Changing a nanobody against a DUF2442 protein

The target was a DUF2442 domain-containing protein from Bacteroidota.

Target sequence: MSVSNDIAIQNAAYLDGYRISILFNNGKNKIVDFSPFVTNNNKAALSKYKILSNFKKFEIGEGNIVWGKNWDLIFPVYELYQGKIKN

Starting nanobody, numbered sequentially like the target: QVQLQESGGGLVQSGGSLRLSCAASRNSSKFIRMGWYRQAPGNQRELVASIFLNGSAKYVDSVKGRFTISRDIAENTVYLQMNSLNPEDTAVYYCKGILFVDWDNDIYWGKGTQVTVSS

The two are predicted to dock like this:
């Protein structure tokens, strides 16, 4: 990523289930379903973010979706922008 | 298999400087985040500094203004320039790398490099 003003997440709001509504800095809105993360066989250290109450505590960190005080779990903006999953 | 290799640790006098390097194994995917953690005897491992693929950096308050994290994306390498070192910076410093794979994060740790700051 060589340009600092490329696509970034401007705003994100929890909807329901594991869906988050995301506004990108180019004005585009997408509803992203994070169910693939929830159903993956992933590491135990990150499984706490599959618990809905923890899942809802996401933040925007440097234009990405992040979880945890130290941003332990990161979903890069390009993966969310290019994602197949819609409402 | 991705492996992280730290270098640049050692013994330095208070007020001195060290530069740590951490290189990923050849042909590694680009890490979306790399960082440095440290662990002093009797303490838990703690974040020191981290850097995203876009170059944005995060520092713990105790090192702000003294430490600088940077990266070489092409070489999949992260650096930590440590200035104005004091004995409280003495610790094993660990490199951490994060890859994004299949809607998840894969986490890699280096084996660590000792930094000892004498008074």
């Amino acid at each position: 990523m060589s340009v600092s003003n490329d696509i970034a997440i401007q705003n994100a709001a929890y909807l329901d289930g594991y869906r988050i509504s995301i506004l990108f800095n180019n004005g585009k809105n997408k509803i992203v379903d994070f169910s693939p993360f929830v159903t993956n066989n992933n590491k135990a250290a990150l499984s706490k973010y599959k618990i809905l109450s923890n899942f809802k505590k996401f933040e925007i960190g440097e234009g990405n979706i992040v979880w945890g005080k130290n941003w332990d779990l990161i979903f890069p903006v390009y993966e969310l922008y290019q994602g197949k999953i819609k409402n | 298999q991705v492996q992280l290799q730290e270098s640049g640790g050692g013994l330095v006098q208070s007020g001195g400087s060290l530069r740590l390097s951490c290189a990923a194994s050849r042909n590694s995917s680009k890490f979306i985040r790399m960082g440095w953690y440290r662990q002093a005897p009797g303490n838990q491992r703690e974040l020191v500094a981290s850097i995203f693929l876009n170059g944005s950096a995060k520092y713990v308050d105790s090192v702000k203004g003294r430490f600088t994290i940077s990266r070489d994306i092409a070489e999949n390498t992260v650096y930590l320039q440590m200035n104005s070192l004091n004995p409280e910076d003495t610790a094993v410093y660990y490199c951490k790398g994060i890859l994004f794979v299949d809607w998840d994060n894969d986490i890699y740790w280096g084996k660590g490099t000792q930094v000892t700051v004498s008074s």

All structures and binding outcomes here were predicted by computer, and none was measured.

The first trial made I32L, L53V and D104L in the nanobody, and came out far behind the starting design in the prediction. No reliable complex emerged. Nanobody Ile32, in CDR1, had rested on target Ile74 and Pro76, while Leu53, in CDR2, had no stable contact. Asp104, in CDR3, had touched target Phe37 and hydrogen-bonded to Asn42, a bond that a leucine side chain cannot make.

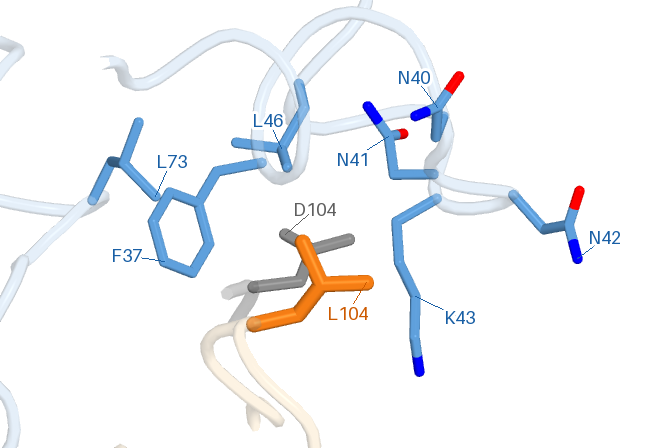
D104L near target Phe37, Asn42 and Lys43, with the old side chain gray, the new one orange and target residues blue. The close-ups each come from a single predicted structure, whose polar contacts are dashed; the text goes by what most predictions agree on, which may be fewer bonds.

With F52H, L53M and D102E, the second trial was predicted to bind much worse, and its placement was uncertain. Nanobody Phe52, in CDR2, had lain against target Glu62, Trp71 and Ile74, a largely nonpolar patch that the more polar histidine may suit less well. Asp102, in CDR3, had bonded to target Asn40 through its backbone, which glutamate could in principle also do.

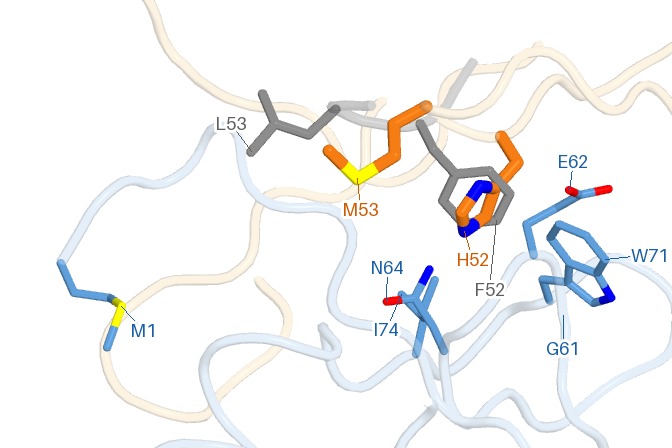
F52H and L53M near target Glu62, Trp71 and Ile74.

The third trial, N54W, F100L and N105E, fell far behind in the prediction, with no dependable pose. Nanobody Asn54, in CDR2, had only grazed target Glu62. In CDR3, Phe100 had covered target Phe75, Pro76 and Glu79, and Asn105 had touched Leu73 and bonded to the backbone of Ile74. Removing the ring or lengthening the short polar side chain could each have spoiled the fit.

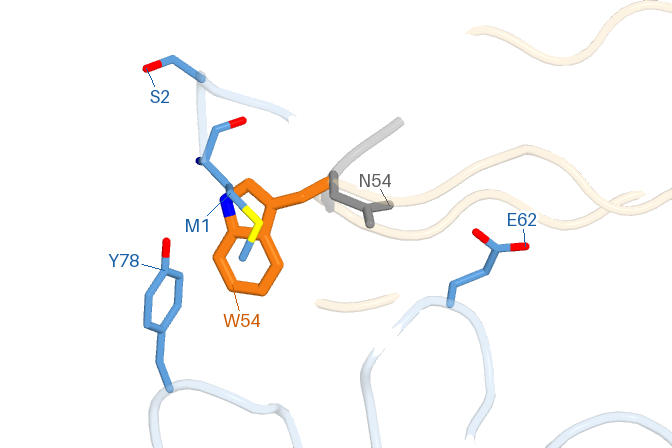
N54W laid onto the earlier design's pose, near target Glu62 and Tyr78.

F100N and W103V made up the fourth trial, and predicted binding was much worse. The complex could not be modelled with confidence. Nanobody Trp103, in CDR3, had spanned target Val32, Phe34, Pro36, Phe75 and Ile85. Valine is too small to cover that surface, and asparagine is a small, polar substitute for Phe100, so lost hydrophobic packing was a likely cause.

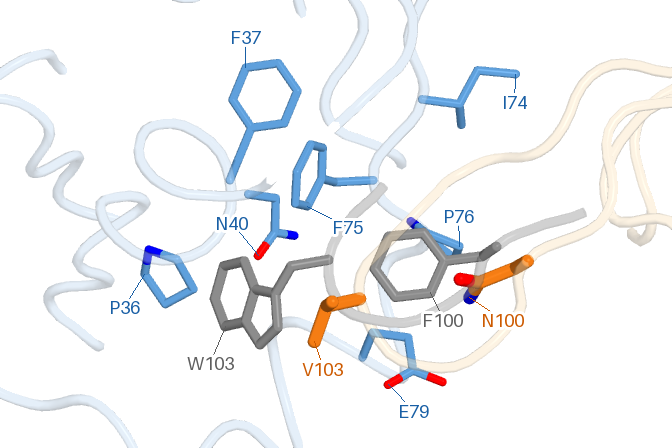
W103V and F100N laid onto the earlier design's pose, near target Pro36, Phe75 and Pro76.

The fifth trial combined K58M, N105L and I107M and came out far behind, without a trustworthy predicted pose. Nanobody Lys58, in CDR2, had brushed target Lys69, Asn70 and Trp71, and Ile107, in CDR3, had rested on target Leu46. Leucine at 105 removed the amide able to bond to the target backbone, though that loss could not be separated from the others.

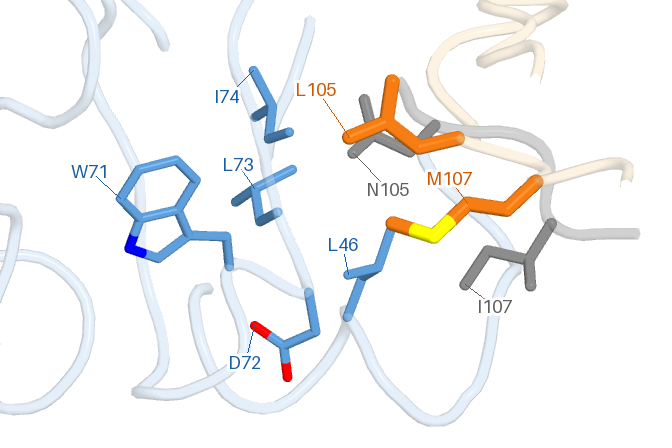
N105L and I107M near target Leu46, Leu73 and Ile74.

The sixth trial made K58R and D102G and was predicted to bind better. Nanobody Arg58 lay against target Trp71, which lysine had hardly reached, and arginine's flat, charged end generally suits an aromatic ring. Gly102 kept the backbone bond to target Asn40 and may have eased the bend of the loop. Either could have supplied the gain. Both were carried forward in the best design so far.

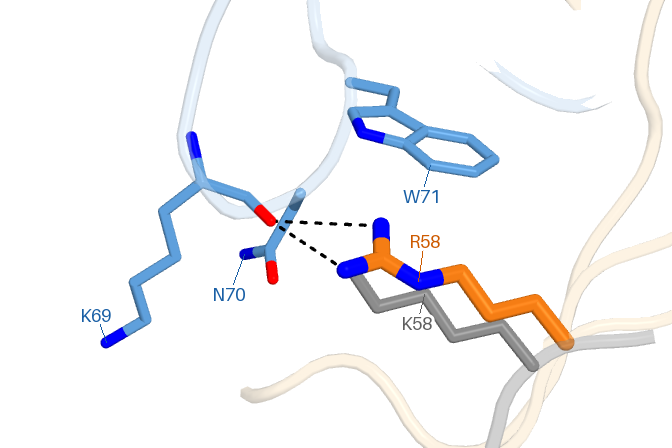
K58R near target Lys69, Asn70 and Trp71.

D104Y, N105H and I107P, in the seventh trial, came out far behind that design in the prediction and left the pose unresolved. Nanobody Asp104 had by now been touching target Phe37, hydrogen-bonding to Asn41 and forming a salt bridge with Lys43. Asn105 had added a backbone bond to that lysine. Tyrosine removed the charge, histidine added bulk, and proline may have constrained the loop near target Leu46.

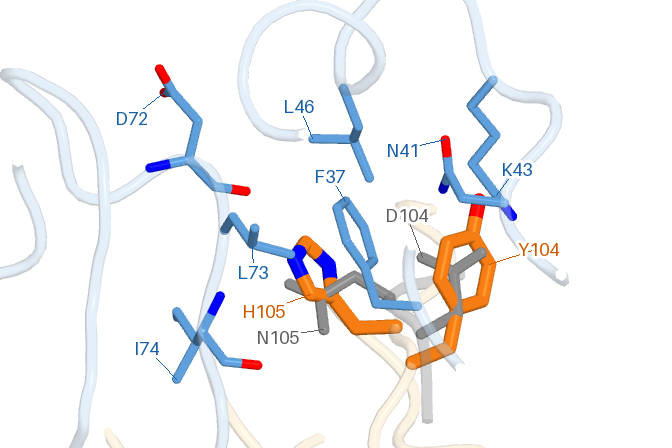
D104Y and N105H laid onto the earlier design's pose, near target Phe37, Asn41, Lys43 and Ile74.

In the eighth trial, F52R, N54K and D104E were predicted to bind much worse. The nanobody took a different pose, in which its Arg52 only skimmed target Asn70, Lys54 met Asn70 and Trp71, and Glu104 had no lasting contact. Keeping the negative charge at 104 did not preserve the salt bridge in this combination, which also removed the ring at 52.

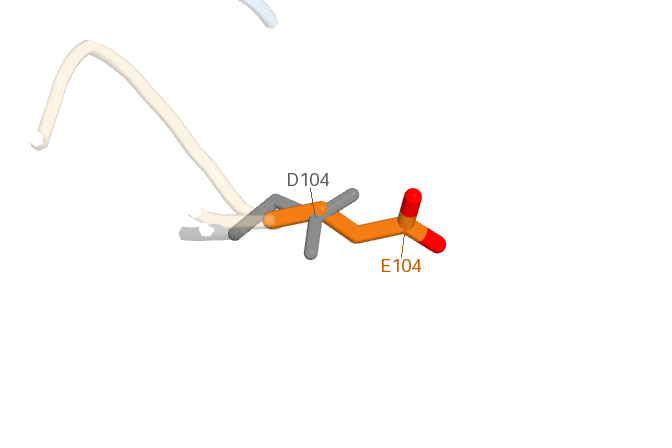
D104E with the old binder laid onto the new pose, and no target residue close enough to be drawn.

The ninth trial, R58K and I107L, came out behind in the prediction. Nanobody Lys58 still met target Trp71 and bonded to the backbone of Lys69, while Leu107 stayed on Leu46. Nanobody Arg33 and Trp103 even gained contacts with target Trp71 and Ile85, respectively. The contacts therefore did not explain the decline.

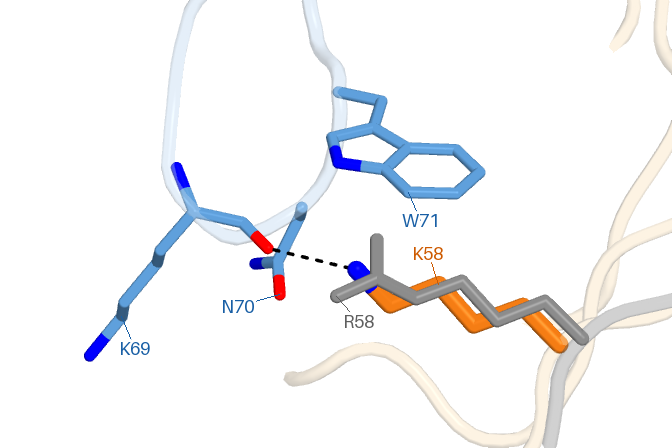
R58K near target Lys69, Asn70 and Trp71.

For the tenth trial, I98T and F100S, predicted binding was far worse and no convincing complex formed. Nanobody Ile98, in CDR3, had only lightly touched target Asp72 and Ile74. Both replacements were smaller and more polar, and serine probably left much of the surface around target Phe75 and Pro76 uncovered.

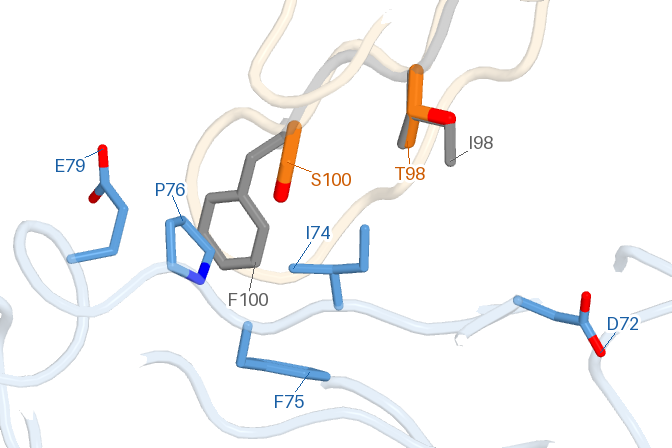
F100S and I98T laid onto the earlier design's pose, near target Ile74, Phe75 and Pro76.

The eleventh trial paired I32F with G102D and fell far behind in the prediction, with no secure pose. Aspartate at nanobody position 102 had been compatible with the starting complex. That cast more suspicion on Phe32, whose ring may not have fitted where isoleucine met target Ile74 and Pro76, although neither change was tested alone.

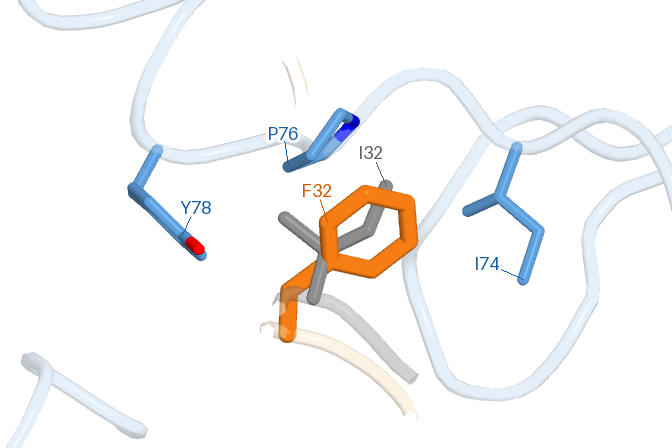
I32F near target Ile74, Pro76 and Tyr78.

F52Y and I107F, the twelfth trial, were predicted to bind much worse, and the nanobody could not be placed reliably. Tyrosine added a hydroxyl to the ring that had met target Glu62, Trp71 and Ile74. Phenylalanine put a rigid ring where a branched chain had met target Leu46. Either might have fitted poorly, despite the broadly similar chemistry.

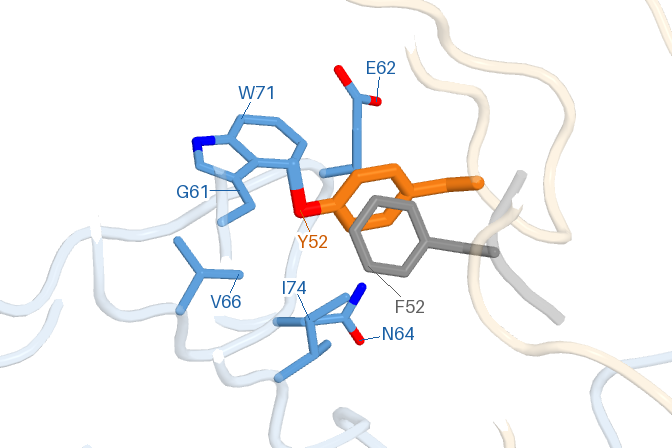
F52Y near target Glu62, Trp71 and Ile74.

The thirteenth trial made R33L and F52M and came out behind in the prediction. Nanobody Arg33, in CDR1, had touched target Ile74 and hydrogen-bonded to the backbone of Asn70 and Trp71. Leucine lay against Trp71 and Ile74 but lost those bonds, a plausible cost. Nanobody Met52 kept target Glu62 and Trp71 but not Ile74, and nanobody Asp104 stopped packing against target Asn41.

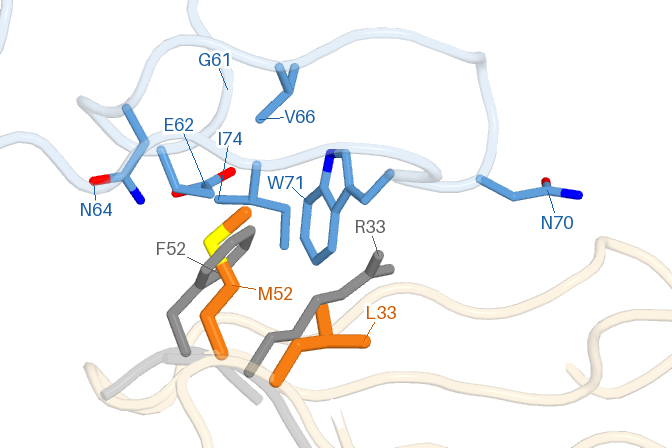
F52M and R33L near target Glu62, Asn70, Trp71 and Ile74.

With I32L and G102P, the fourteenth trial was predicted to bind far worse and gave no credible pose. Leucine branches differently from isoleucine and may have sat less well on target Ile74 and Pro76. Proline restricts the backbone and lacks an amide hydrogen, so it could have disturbed the bond from nanobody position 102 to target Asn40.

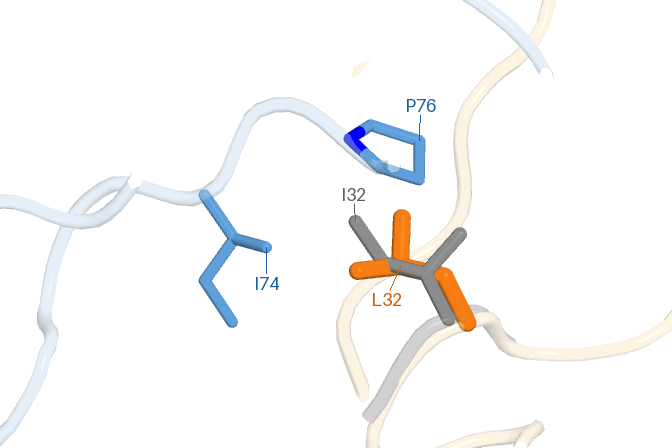
I32L laid onto the earlier design's pose, near target Ile74 and Pro76.

The fifteenth trial, F100W, D104R and N105R, came out far behind, and the predicted arrangement was unreliable. All three enlarged CDR3 side chains already in contact with the target. The arginines also brought positive charge near target Lys43, the salt-bridge partner of nanobody Asp104, so both crowding and repulsion were possible.

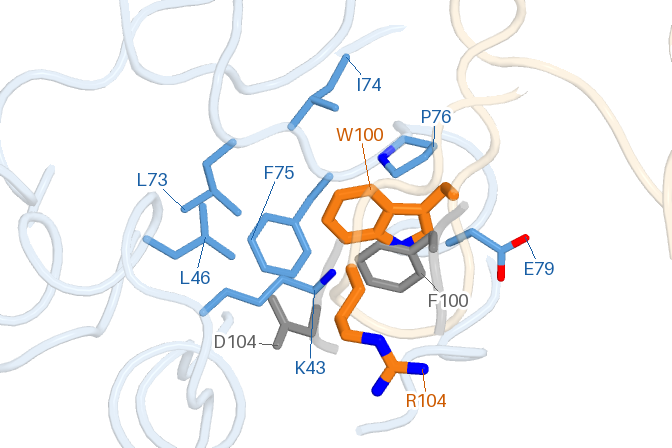
F100W and D104R near target Lys43, Phe75 and Pro76.

S56K and W103I were predicted to bind much worse in the sixteenth trial, with no well-defined complex. Nanobody Ser56, in CDR2, had hydrogen-bonded to target Glu62, and lysine, though opposite in charge to glutamate, may have been too long there. Isoleucine was hydrophobic but probably too small to replace Trp103 across target Val32, Phe34, Pro36, Phe75 and Leu80.

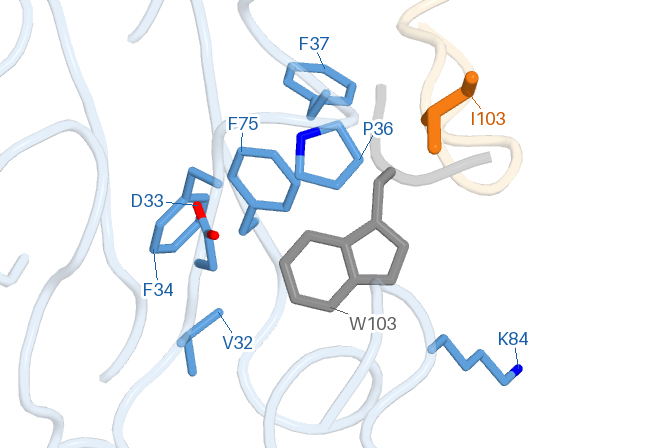
W103I near target Val32, Phe34, Pro36 and Phe75.

The seventeenth trial made S28I, L53Y and N54R and came out ahead in the prediction. Nanobody Tyr53 reached target Tyr78, where leucine had held no contact, and Arg54 reached target Asn5. Position 28, in CDR1, had no stable contact before or after. Nanobody Phe100 gained target Ile85 and Trp103 gained Asp33 and Ile85, while Ser56 lost its packing against Glu62 but kept the hydrogen bond. Longer reach from CDR2 may have helped by widening the interface, but no change was isolated. All three were carried forward in the best design so far.

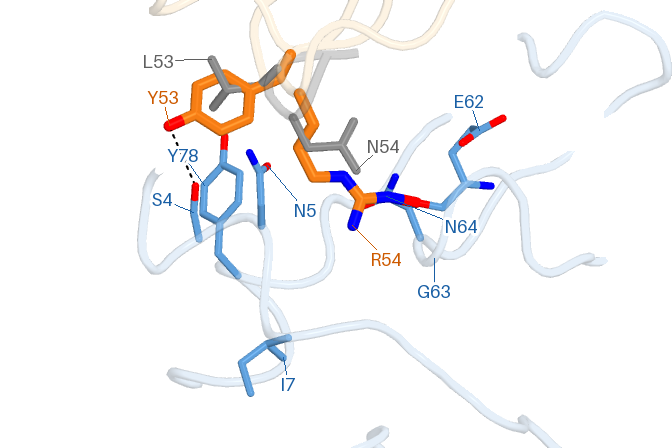
N54R and L53Y near target Asn5, Glu62 and Tyr78.

Against that design, the eighteenth trial, R33H and F52W, was predicted to bind worse. Nanobody Trp52 extended beyond target Glu62 and Trp71 to Asn64, Val66 and Ile74. His33 stayed on target Ile74 but lost the bonds to the backbone of Asn70 and Trp71. Their loss may have outweighed the broader packing, or the larger ring may itself have fitted poorly.

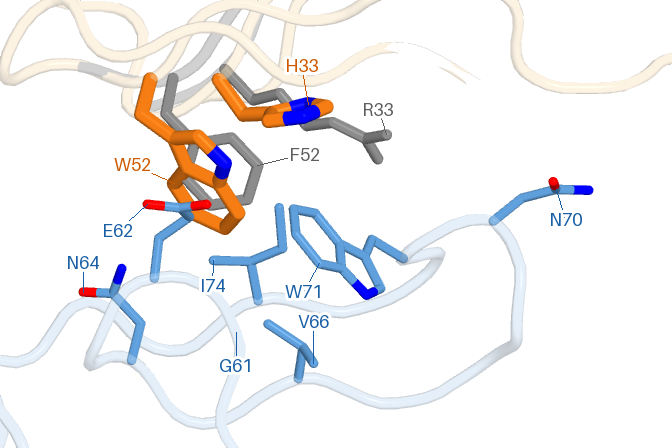
F52W and R33H near target Glu62, Val66, Asn70, Trp71 and Ile74.

R33I, G102N and D104N came out behind in the prediction in the nineteenth trial. Nanobody Ile33 met target Trp71 and Ile74 without arginine's hydrogen bonds, while Asn102 kept the backbone bond to target Asn40. Neutral Asn104 touched target Phe37 and Asn42 but lost the Asn41 bond and the Lys43 salt bridge, and nanobody Asp106 lost its own bridge to Lys43. These polar losses probably contributed.

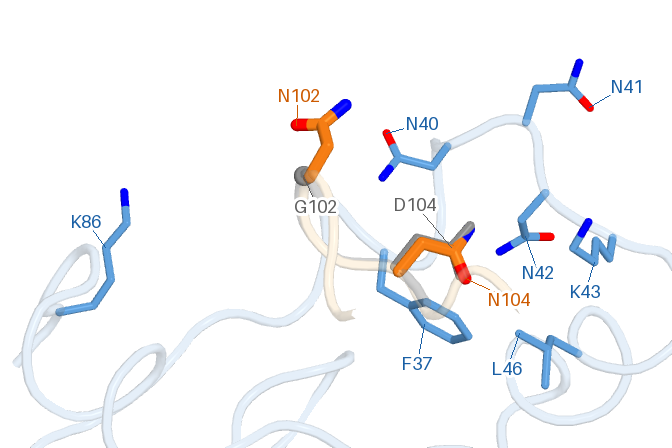
D104N and G102N near target Phe37, Asn40, Asn42 and Lys43.

The best design overall came from the seventeenth trial and carried S28I, L53Y, N54R, K58R and D102G. It was predicted to bind far better than the start, with moderate confidence in the modelled interface.

Final sequence: QVQLQESGGGLVQSGGSLRLSCAASRNISKFIRMGWYRQAPGNQRELVASIFYRGSARYVDSVKGRFTISRDIAENTVYLQMNSLNPEDTAVYYCKGILFVGWDNDIYWGKGTQVTVSS

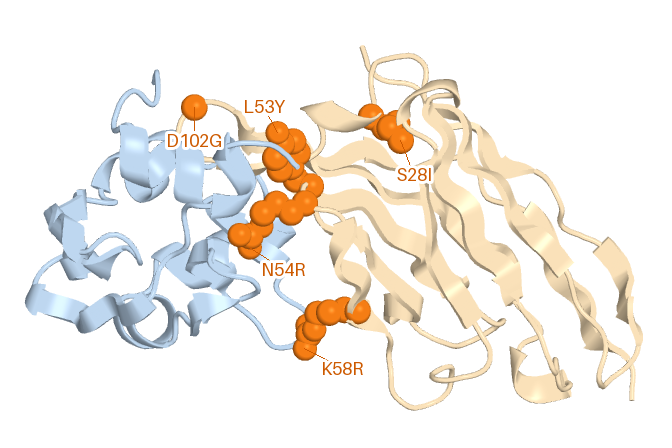
The whole final complex, with the target pale blue, the nanobody pale orange and side chains that differ from the start as orange spheres.

For this target, the predictions favored a hydrophobic center bordered by polar contacts, although changes always came in groups and single-position preferences remain inferences. In CDR3, they favored Phe100 and Trp103 over the target surface around Phe34, Pro36, Phe75 and Pro76, with Ile107 on target Leu46. They also favored Gly102 beside target Asn40, Asn105 bonding to the backbone of target Ile74, and the acidic Asp104 and Asp106 beside target Lys43.

In CDR1, the favored residues were Ile32, on target Ile74 and Pro76, and Arg33, bonding to the backbone of target Asn70 and Trp71. In CDR2, they were Phe52 and Arg58 against target Trp71 and the small, polar Ser56 at target Glu62. The edge offered room for larger side chains, with nanobody Tyr53 reaching target Tyr78 and Arg54 reaching target Asn5.

The predictions argued against shrinking the aromatic side chains at nanobody positions 100 and 103, giving up the hydrogen bonds of Arg33 or Asn105, and removing or reversing the charge at 104. Even similar replacements at 32, 52 and 107 appeared only in designs that came out behind, so the predictions favored keeping those side chains and seeking new contacts at the edge of the interface.